The binder covers a patch of loops and short stretches of strand near the C-terminus of a DUF3347 domain-containing protein from Bacteriovoracales. Methionines give this surface a greasy character, with serines, cysteines and a few charged side chains among them.

Target sequence: MKLITLLMLMMTSAFAHELEFANYLKLQKALAGDDYNAALSAHKTICEDELGHYTANYKDCGKEFKGIEELRNSFKELSQLFIGNGKNKELDQLQIMSCSMAKAKWVQEKGEISNPYYGMKMLSCGEKM

Starting binder, a 74-residue minibinder: DEERLRRAVREVLREGMRFLRHNARVIPERRRRGNLEGFEEAERAVAAGELDVPALRELYRYVARFLREDRARQ

Folding the sequences together gives this model.
């Protein structure tokens, strides 16, 4: 009984972390696709998670953005929070990316480079870390 | 040498912008317009001295690769 309870607690925590990355990736994809309204919606979803493990120090949840570029700038900090020391288990299934022109990093699904800071302007700019 | 790199980057950007302006039929319009805006912004940043050497190298590689791939499609 105690082992089963402990296993269930461990499984629910893993789902929470996985969901946080899923919400982050929705934002990353919206920014890469130049879709400001989708990006605002994904950002709101991330910010509504009161128990977010990666967003405790994120300061822009109440911010009114003046456009996609302000949200992209805020996403640089959010990306650093989700990357952390780069050793989170969830990152094993993802790609950590770097772009020298943006002076920033991000996380995306494995596959083609999908730059959230430039979108269609330079979608494939960057390199895998 | 950084000045030589800057000149090379500006030259490849101008070539990329010329290609995008004259080859509308080869690339979907949304992608062409996006890429052209990006190259124009990058040209201004290079001219303004806003890019360090790593960013200049990254930009050169990106634009050069873009041109190679788009020529192959023609």
């Amino acid at each position: 009984m105690k082992l089963i309870t402990l296993l269930m607690l461990m499984m629910t925590s893993a789902f929470a972390h996985e969901l946080e990355f899923a919400n982050y990736l929705k934002l990353q994809k919206a920014l890469a696709g130049d879709d400001y309204n989708a990006a605002l919606s994904a950002h709101k979803t991330i910010c509504e998670d009161e128990l977010g493990h990666y967003t405790a120090n994120y300061k822009d949840c109440g911010k009114e953005f003046k456009g996609i570029e302000e949200l992209r700038n805020s996403f640089k900090e959010l990306s650093q929070l989700f990357i952390g020391n780069g050793k989170n288990k969830e990152l094993d299934q993802l790609q950590i990316m770097s772009c020298s022109m943006a002076k920033a990093k991000w996380v995306q699904e494995k596959g083609e480079i999908s730059n959230p800071y430039y979108g269609m302007k330079m979608l494939s700019c960057g390199e895998k870390m | 040498d950084e000045e030589r790199l800057r000149r090379a980057v500006r030259e490849v950007l101008r070539e990329g912008m010329r290609f995008l302006r004259h080859n509308a039929r080869v690339i979907p319009e949304r992608r062409r317009r996006g890429n052209l805006e990006g190259f124009e912004e990058a040209e201004r940043a290079v001219a303004a001295g806003e890019l360090d050497v790593p960013a200049l190298r990254e930009l050169y590689r990106y634009v050069a690769r873009f041109l190679r791939e788009d020529r192959a499609r023609q």

All structures and outcomes here come from a predictive model, and none has been tested experimentally.

The binder initially engages through its second and third helices. On helix 2, Arg31 rests against target Met120 and Glu41 forms a salt bridge with target Lys121. On helix 3, Ala55, Glu58, Leu59 and Tyr62 cover the target segments Cys99 to Met101 and Met122 to Cys125. Each mutant is compared with the parent, meaning the best design so far.

## Mutant 1: position 41

Glu41→Arg is predicted to diminish binding. The parent's glutamate lies along target Lys121 and pairs with its charge, whereas the mutant cannot be placed on the target with confidence. Turning an attraction into a repulsion is the likely cause.

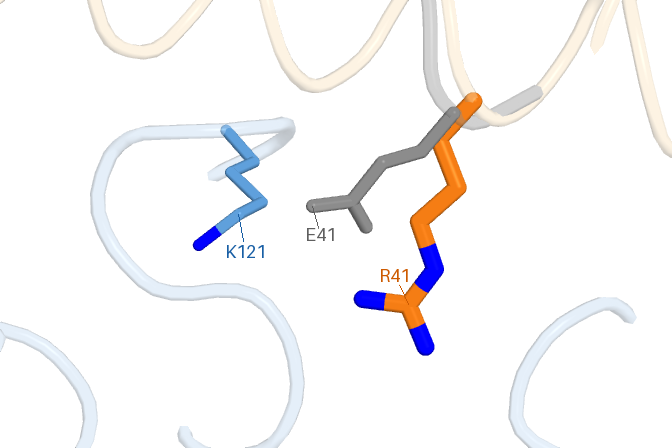
Glu41→Arg beside target Lys121, with the old side chain in gray, the new one in orange and target residues in blue. Only one of the repeated predictions is pictured each time, with dashes for its possible hydrogen bonds; the discussion ignores those that don't recur across predictions.

## Mutant 2: positions 34 and 58

With Gly34→Ile/Glu58→Gln, the design is less likely to bind, by the model. Gly34, in helix 2, only grazes target Met120 and Lys121, while Glu58 hydrogen-bonds to the backbone of target Ser100 and Met101. The mutant has no reliable docking position. A branched isoleucine might crowd the target, but the two mutations cannot be separated here.

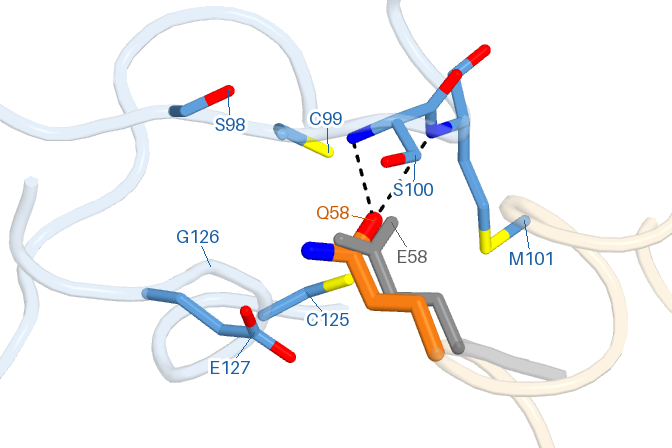
Glu58→Gln with target Ser98 to Met101 and Cys125 to Glu127.

## Mutant 3: position 34

Gly34→Ala is predicted to boost binding greatly. The new methyl group sits against target Met120. Binder Arg30 also settles onto that methionine, giving up a hydrogen bond to the backbone of target Gly33, and Leu59 loses touch with target Met122. Alanine probably fills a small gap while steadying the helix, which glycine does poorly. This mutant becomes the parent.

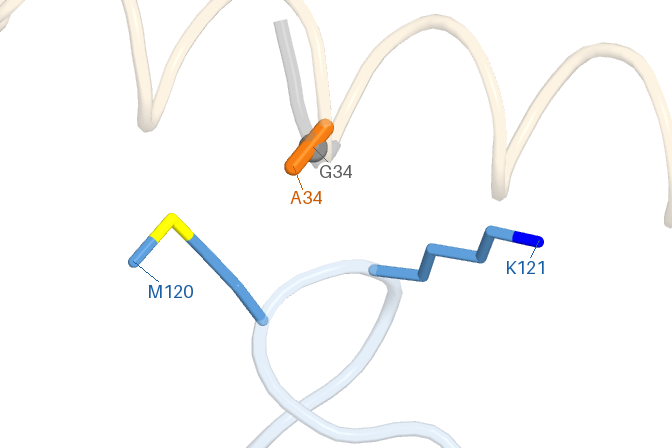
Gly34→Ala next to target Met120 and Lys121.

## Mutant 4: positions 54 and 58

The modelled interface deteriorates sharply with Pro54→Ile/Glu58→Ser. In helix 3, residue 54 merely brushes target Ser100 either way. Ser58 finds a hydrogen bond to target Glu127 but loses glutamate's backbone bonds and its packing against Cys99, Ser100 and Cys125. Serine seems too short for this site, although Ile54 may share the blame.

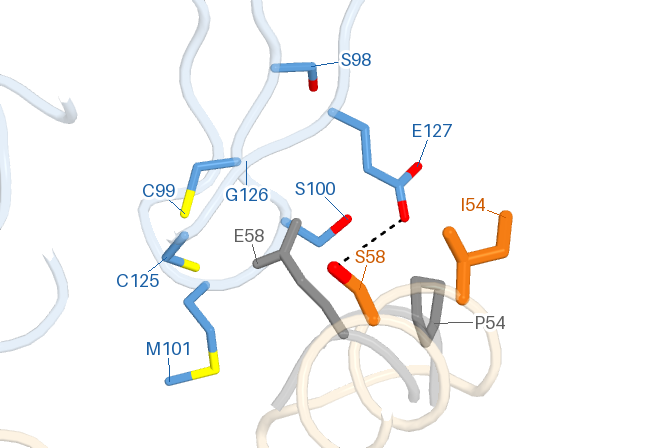
Pro54→Ile/Glu58→Ser with target Ser98 to Met101 and Cys125 to Glu127.

## Mutant 5: positions 37 and 59

Glu37→Asp/Leu59→Ile is predicted to be damaging. Binder Glu37 lies against target Lys121, which the shorter aspartate hardly reaches, and Glu41 stops packing there too. Ile59 keeps leucine's contact with target Met101. Thinner cover over the lysine could explain the result, as could isoleucine's poorer fit to a helix.

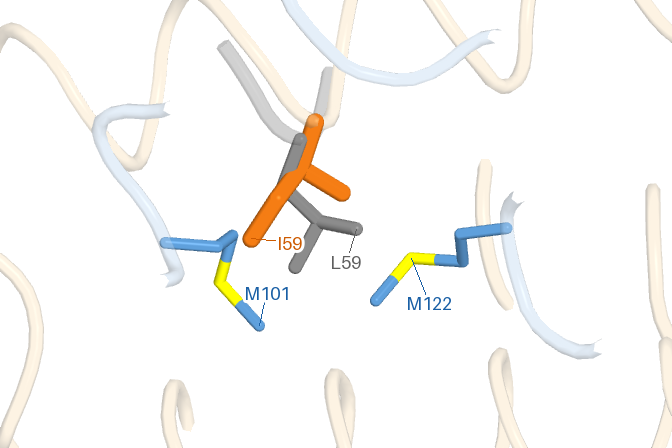
Leu59→Ile near target Met101 and Met122.

## Mutant 6: position 45

Ala45→Thr makes binding less likely, by the model. This helix 2 alanine has no lasting target contact, and threonine reaches Met101. However, binder Ala55 comes away from target Ser100 and Met101, Glu41 loses its packing against Lys121, and Glu58 ends up near the like charge of target Glu127. In this parent, the new contact apparently costs more than it brings.

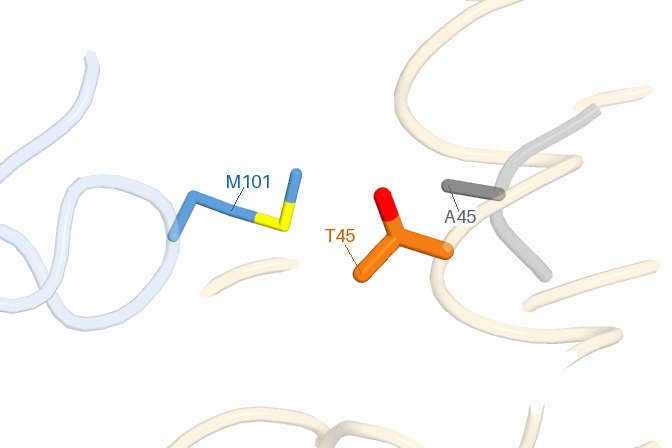
Ala45→Thr beside target Met101.

## Mutant 7: position 41

Glu41→Lys is predicted to diminish binding severely. The salt bridge to target Lys121 disappears, and Lys41 finds no stable partner. Binder Phe39 and Leu59 gain contact with target Met122, without making up the loss. Both positive replacements have now fared poorly, suggesting that the negative charge matters.

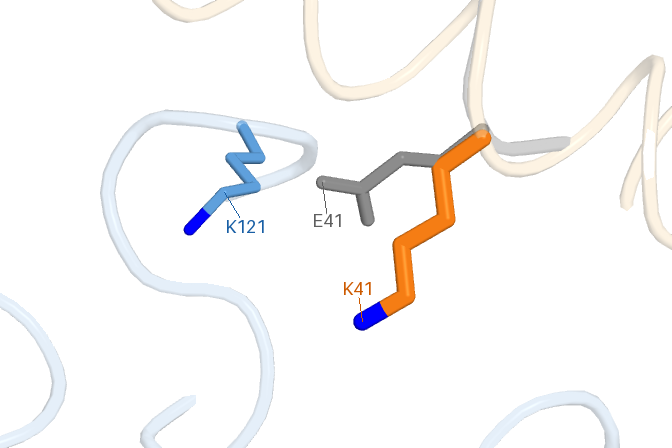
Glu41→Lys beside target Lys121.

## Mutant 8: position 58

With Glu58→Arg, the modelled interface deteriorates markedly. Arginine forms a salt bridge with target Glu127 and a hydrogen bond to Ser100, but gives up the bonds to the backbone of Ser100 and Met101. Binder Ala55 also lifts off those residues. An exposed ion pair seems a poor trade for a grip on the main chain, whose NH groups need an acceptor that arginine's side chain cannot supply.

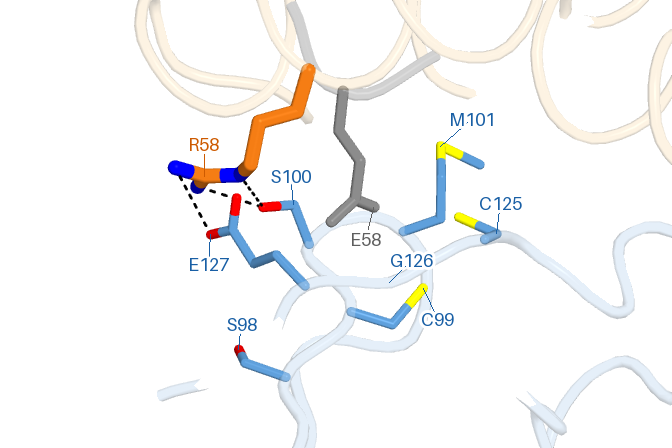
Glu58→Arg with target Ser98 to Met101 and Cys125 to Glu127.

## Mutant 9: position 59

Leu59→Asn is predicted to be highly damaging. Leucine makes a hydrophobic contact with target Met101, and with asparagine the model settles on no convincing complex. A polar amide is probably ill suited to lying against methionine, and it may also weaken helix 3.

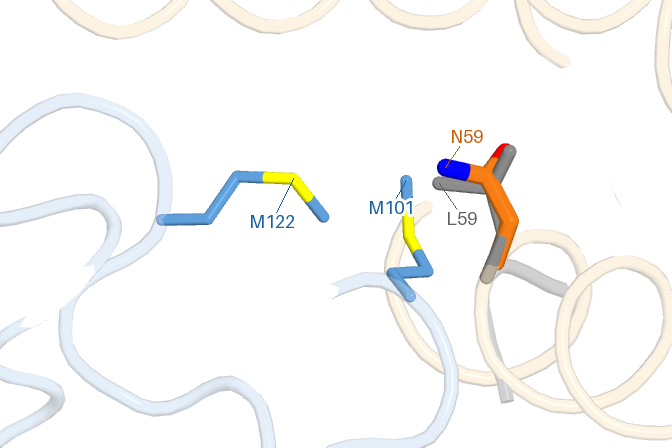
Leu59→Asn near target Met101 and Met122.

## Mutant 10: position 58

The Glu58→Met mutant is less likely to bind, by the model. Methionine preserves the packing against target Cys99, Ser100 and Cys125 and extends it to Gly126 and Glu127, but the backbone hydrogen bonds are gone. Filling the space appears insufficient without a polar tip.

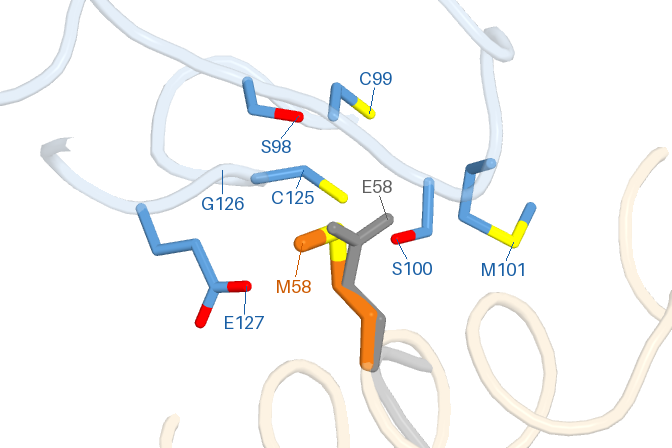
Glu58→Met with target Ser98 to Met101 and Cys125 to Glu127.

## Mutant 11: positions 37 and 62

Glu37→Ser/Tyr62→Gln is predicted to diminish binding substantially. In the parent, Glu37 leans on target Lys121 and the Tyr62 ring spreads over target Met122, Ser124 and Cys125. The mutant's placement is uncertain. Losing a broad aromatic face is a plausible cause, but so is shortening residue 37.

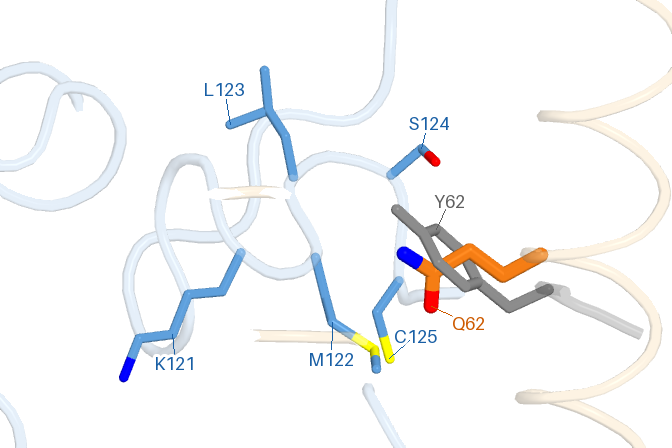
Tyr62→Gln with target Lys121 to Cys125.

## Mutant 12: positions 54 and 62

The modelled interface deteriorates with Pro54→Met/Tyr62→Phe. Met54, like proline, only skims target Ser100, and Phe62 covers the same three residues as tyrosine. Binder Glu41 loses its packing against target Lys121, but the contacts do not reveal whether the missing hydroxyl or the missing proline is responsible.

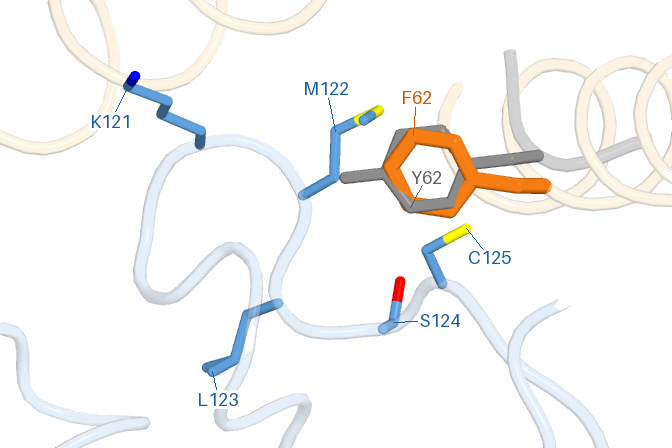
Tyr62→Phe with target Lys121 to Cys125.

## Mutant 13: positions 26 and 58

Val26→Ala/Glu58→Gln is predicted to be advantageous. Residue 26, in a binder loop, stays clear of the target before and after. Gln58 hydrogen-bonds to the backbone of target Ser98 and Ser100, makes a further bond to Ser100, and lies against Cys99 and Glu127. Binder Ala42 takes up contact with target Met101 as Ala55 leaves it, and Glu41 loses its packing against Lys121 but keeps the salt bridge.

A neutral amide can both donate and accept hydrogen bonds without repelling Glu127, which may explain the gain, though Ala26 could contribute. The result also casts suspicion on Ile34 in mutant 2. Both mutations are carried forward.

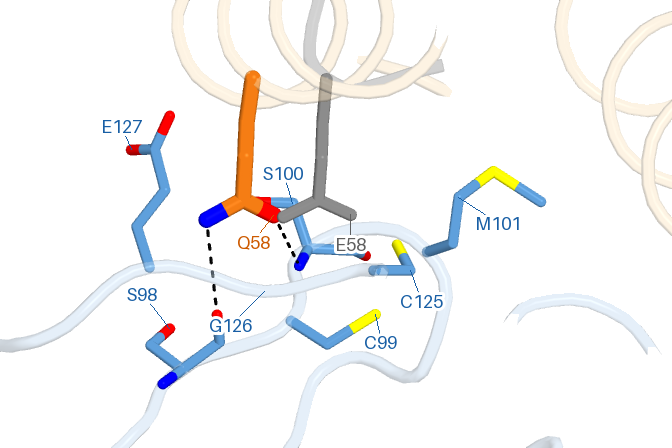
Glu58→Gln with target Ser98 to Met101 and Cys125 to Glu127.

## Mutant 14: position 9

Val9→Thr leaves the design much less likely to bind, by the model. Neither side chain at this helix 1 position engages the target. Yet Gln58 loses its bond to the backbone of target Ser98 and one to Ser100, and Ala42 leaves Met101, even as Glu37 gains a salt bridge to target Lys121. The added hydroxyl may disturb the binder's own packing and shift the contacting helices.

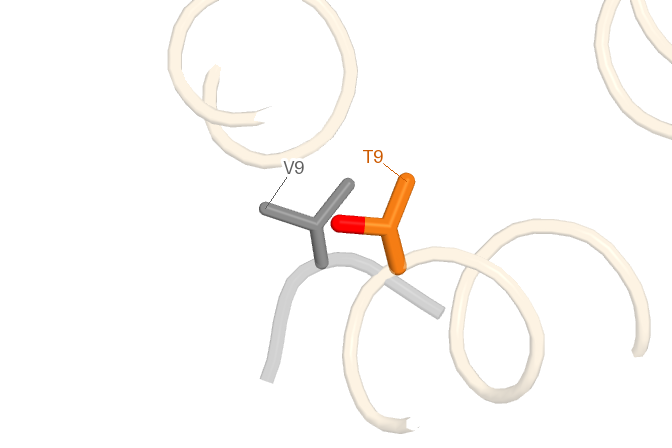
Val9→Thr, with no target residue near enough to be drawn.

## Mutant 15: position 45

Ala45→Thr, made on the current parent, is predicted to boost binding. Ala45 now already touches target Met101, and threonine keeps that contact with no other changes. Its extra bulk may fit the methionine more snugly, and with Gln58 present the charge conflict seen in mutant 6 cannot arise. The same mutation can thus fare oppositely in different backgrounds. Thr45 joins the parent.

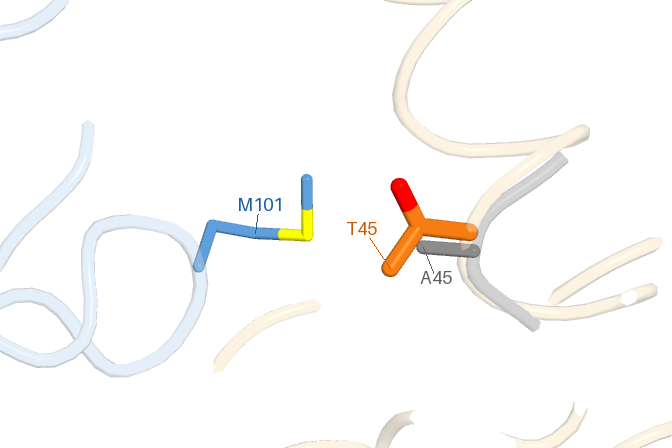
Ala45→Thr against target Met101.

## Mutant 16: position 73

Arg73→Lys is predicted to be tolerated, leaving binding about the same. The residue lies at the end of helix 3, off the interface, and keeps its charge. Gln58 loses contact with target Cys99 at no evident cost. The parent is retained.

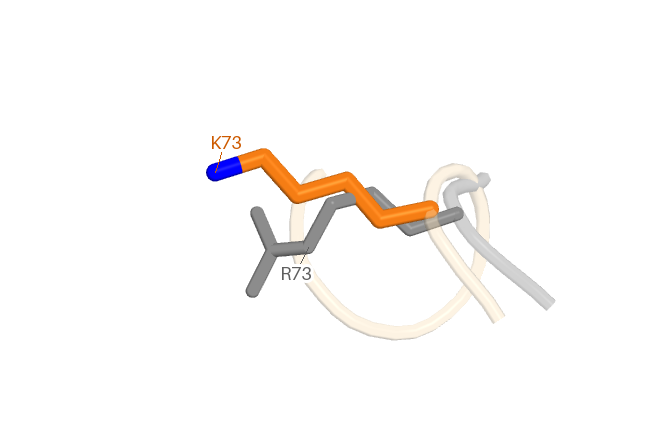
Arg73→Lys, with no target residue near enough to be drawn.

## What the target wants

The best design overall is mutant 15, carrying Val26→Ala/Gly34→Ala/Ala45→Thr/Glu58→Gln. Its interface is modelled with confidence, and it is predicted to be far more likely to bind than the starting design.

Final binder: DEERLRRAVREVLREGMRFLRHNARAIPERRRRANLEGFEEAERTVAAGELDVPALRQLYRYVARFLREDRARQ

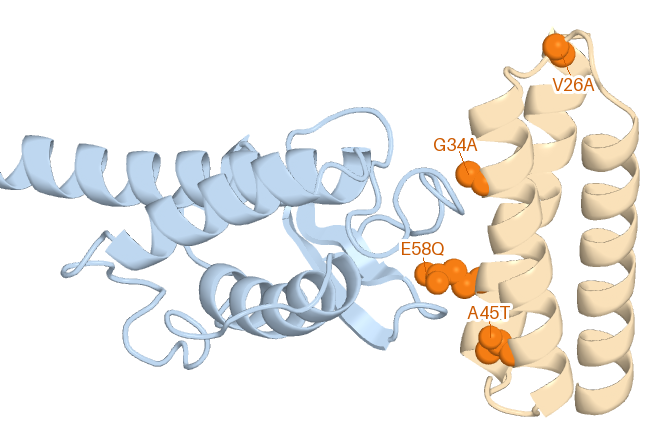
The whole final complex, with the target in pale blue, the binder in pale orange and side chains that differ from the start as orange spheres.

The predictions favor close cover of the target's methionines. Met120 takes a small alanine at binder position 34, flanked by Arg30 and Arg31. Met101 takes the hydrophobic Leu59 along with Ala42, Leu51 and Thr45, the last helping only once Ala26 and Gln58 are present. Tyr62 lies across target Met122, Ser124 and Cys125, and is best kept, although it was only changed alongside other residues.

Among polar contacts, the model prefers an acid at position 41 facing target Lys121, and a glutamine or glutamate at 58 that reaches the backbone around target Ser100. Binder Asn35 and Arg65 bond to the backbone of target Met120 and Ser124, and Arg61 pairs with target Glu127, though these positions were not varied.

The predictions argue against a positive charge at 41, a residue at 58 that gives up the backbone bonds, asparagine at 59 and threonine at 9. More tentatively, they discourage a bulky residue at 34, a shorter one at 37 and replacing Pro54.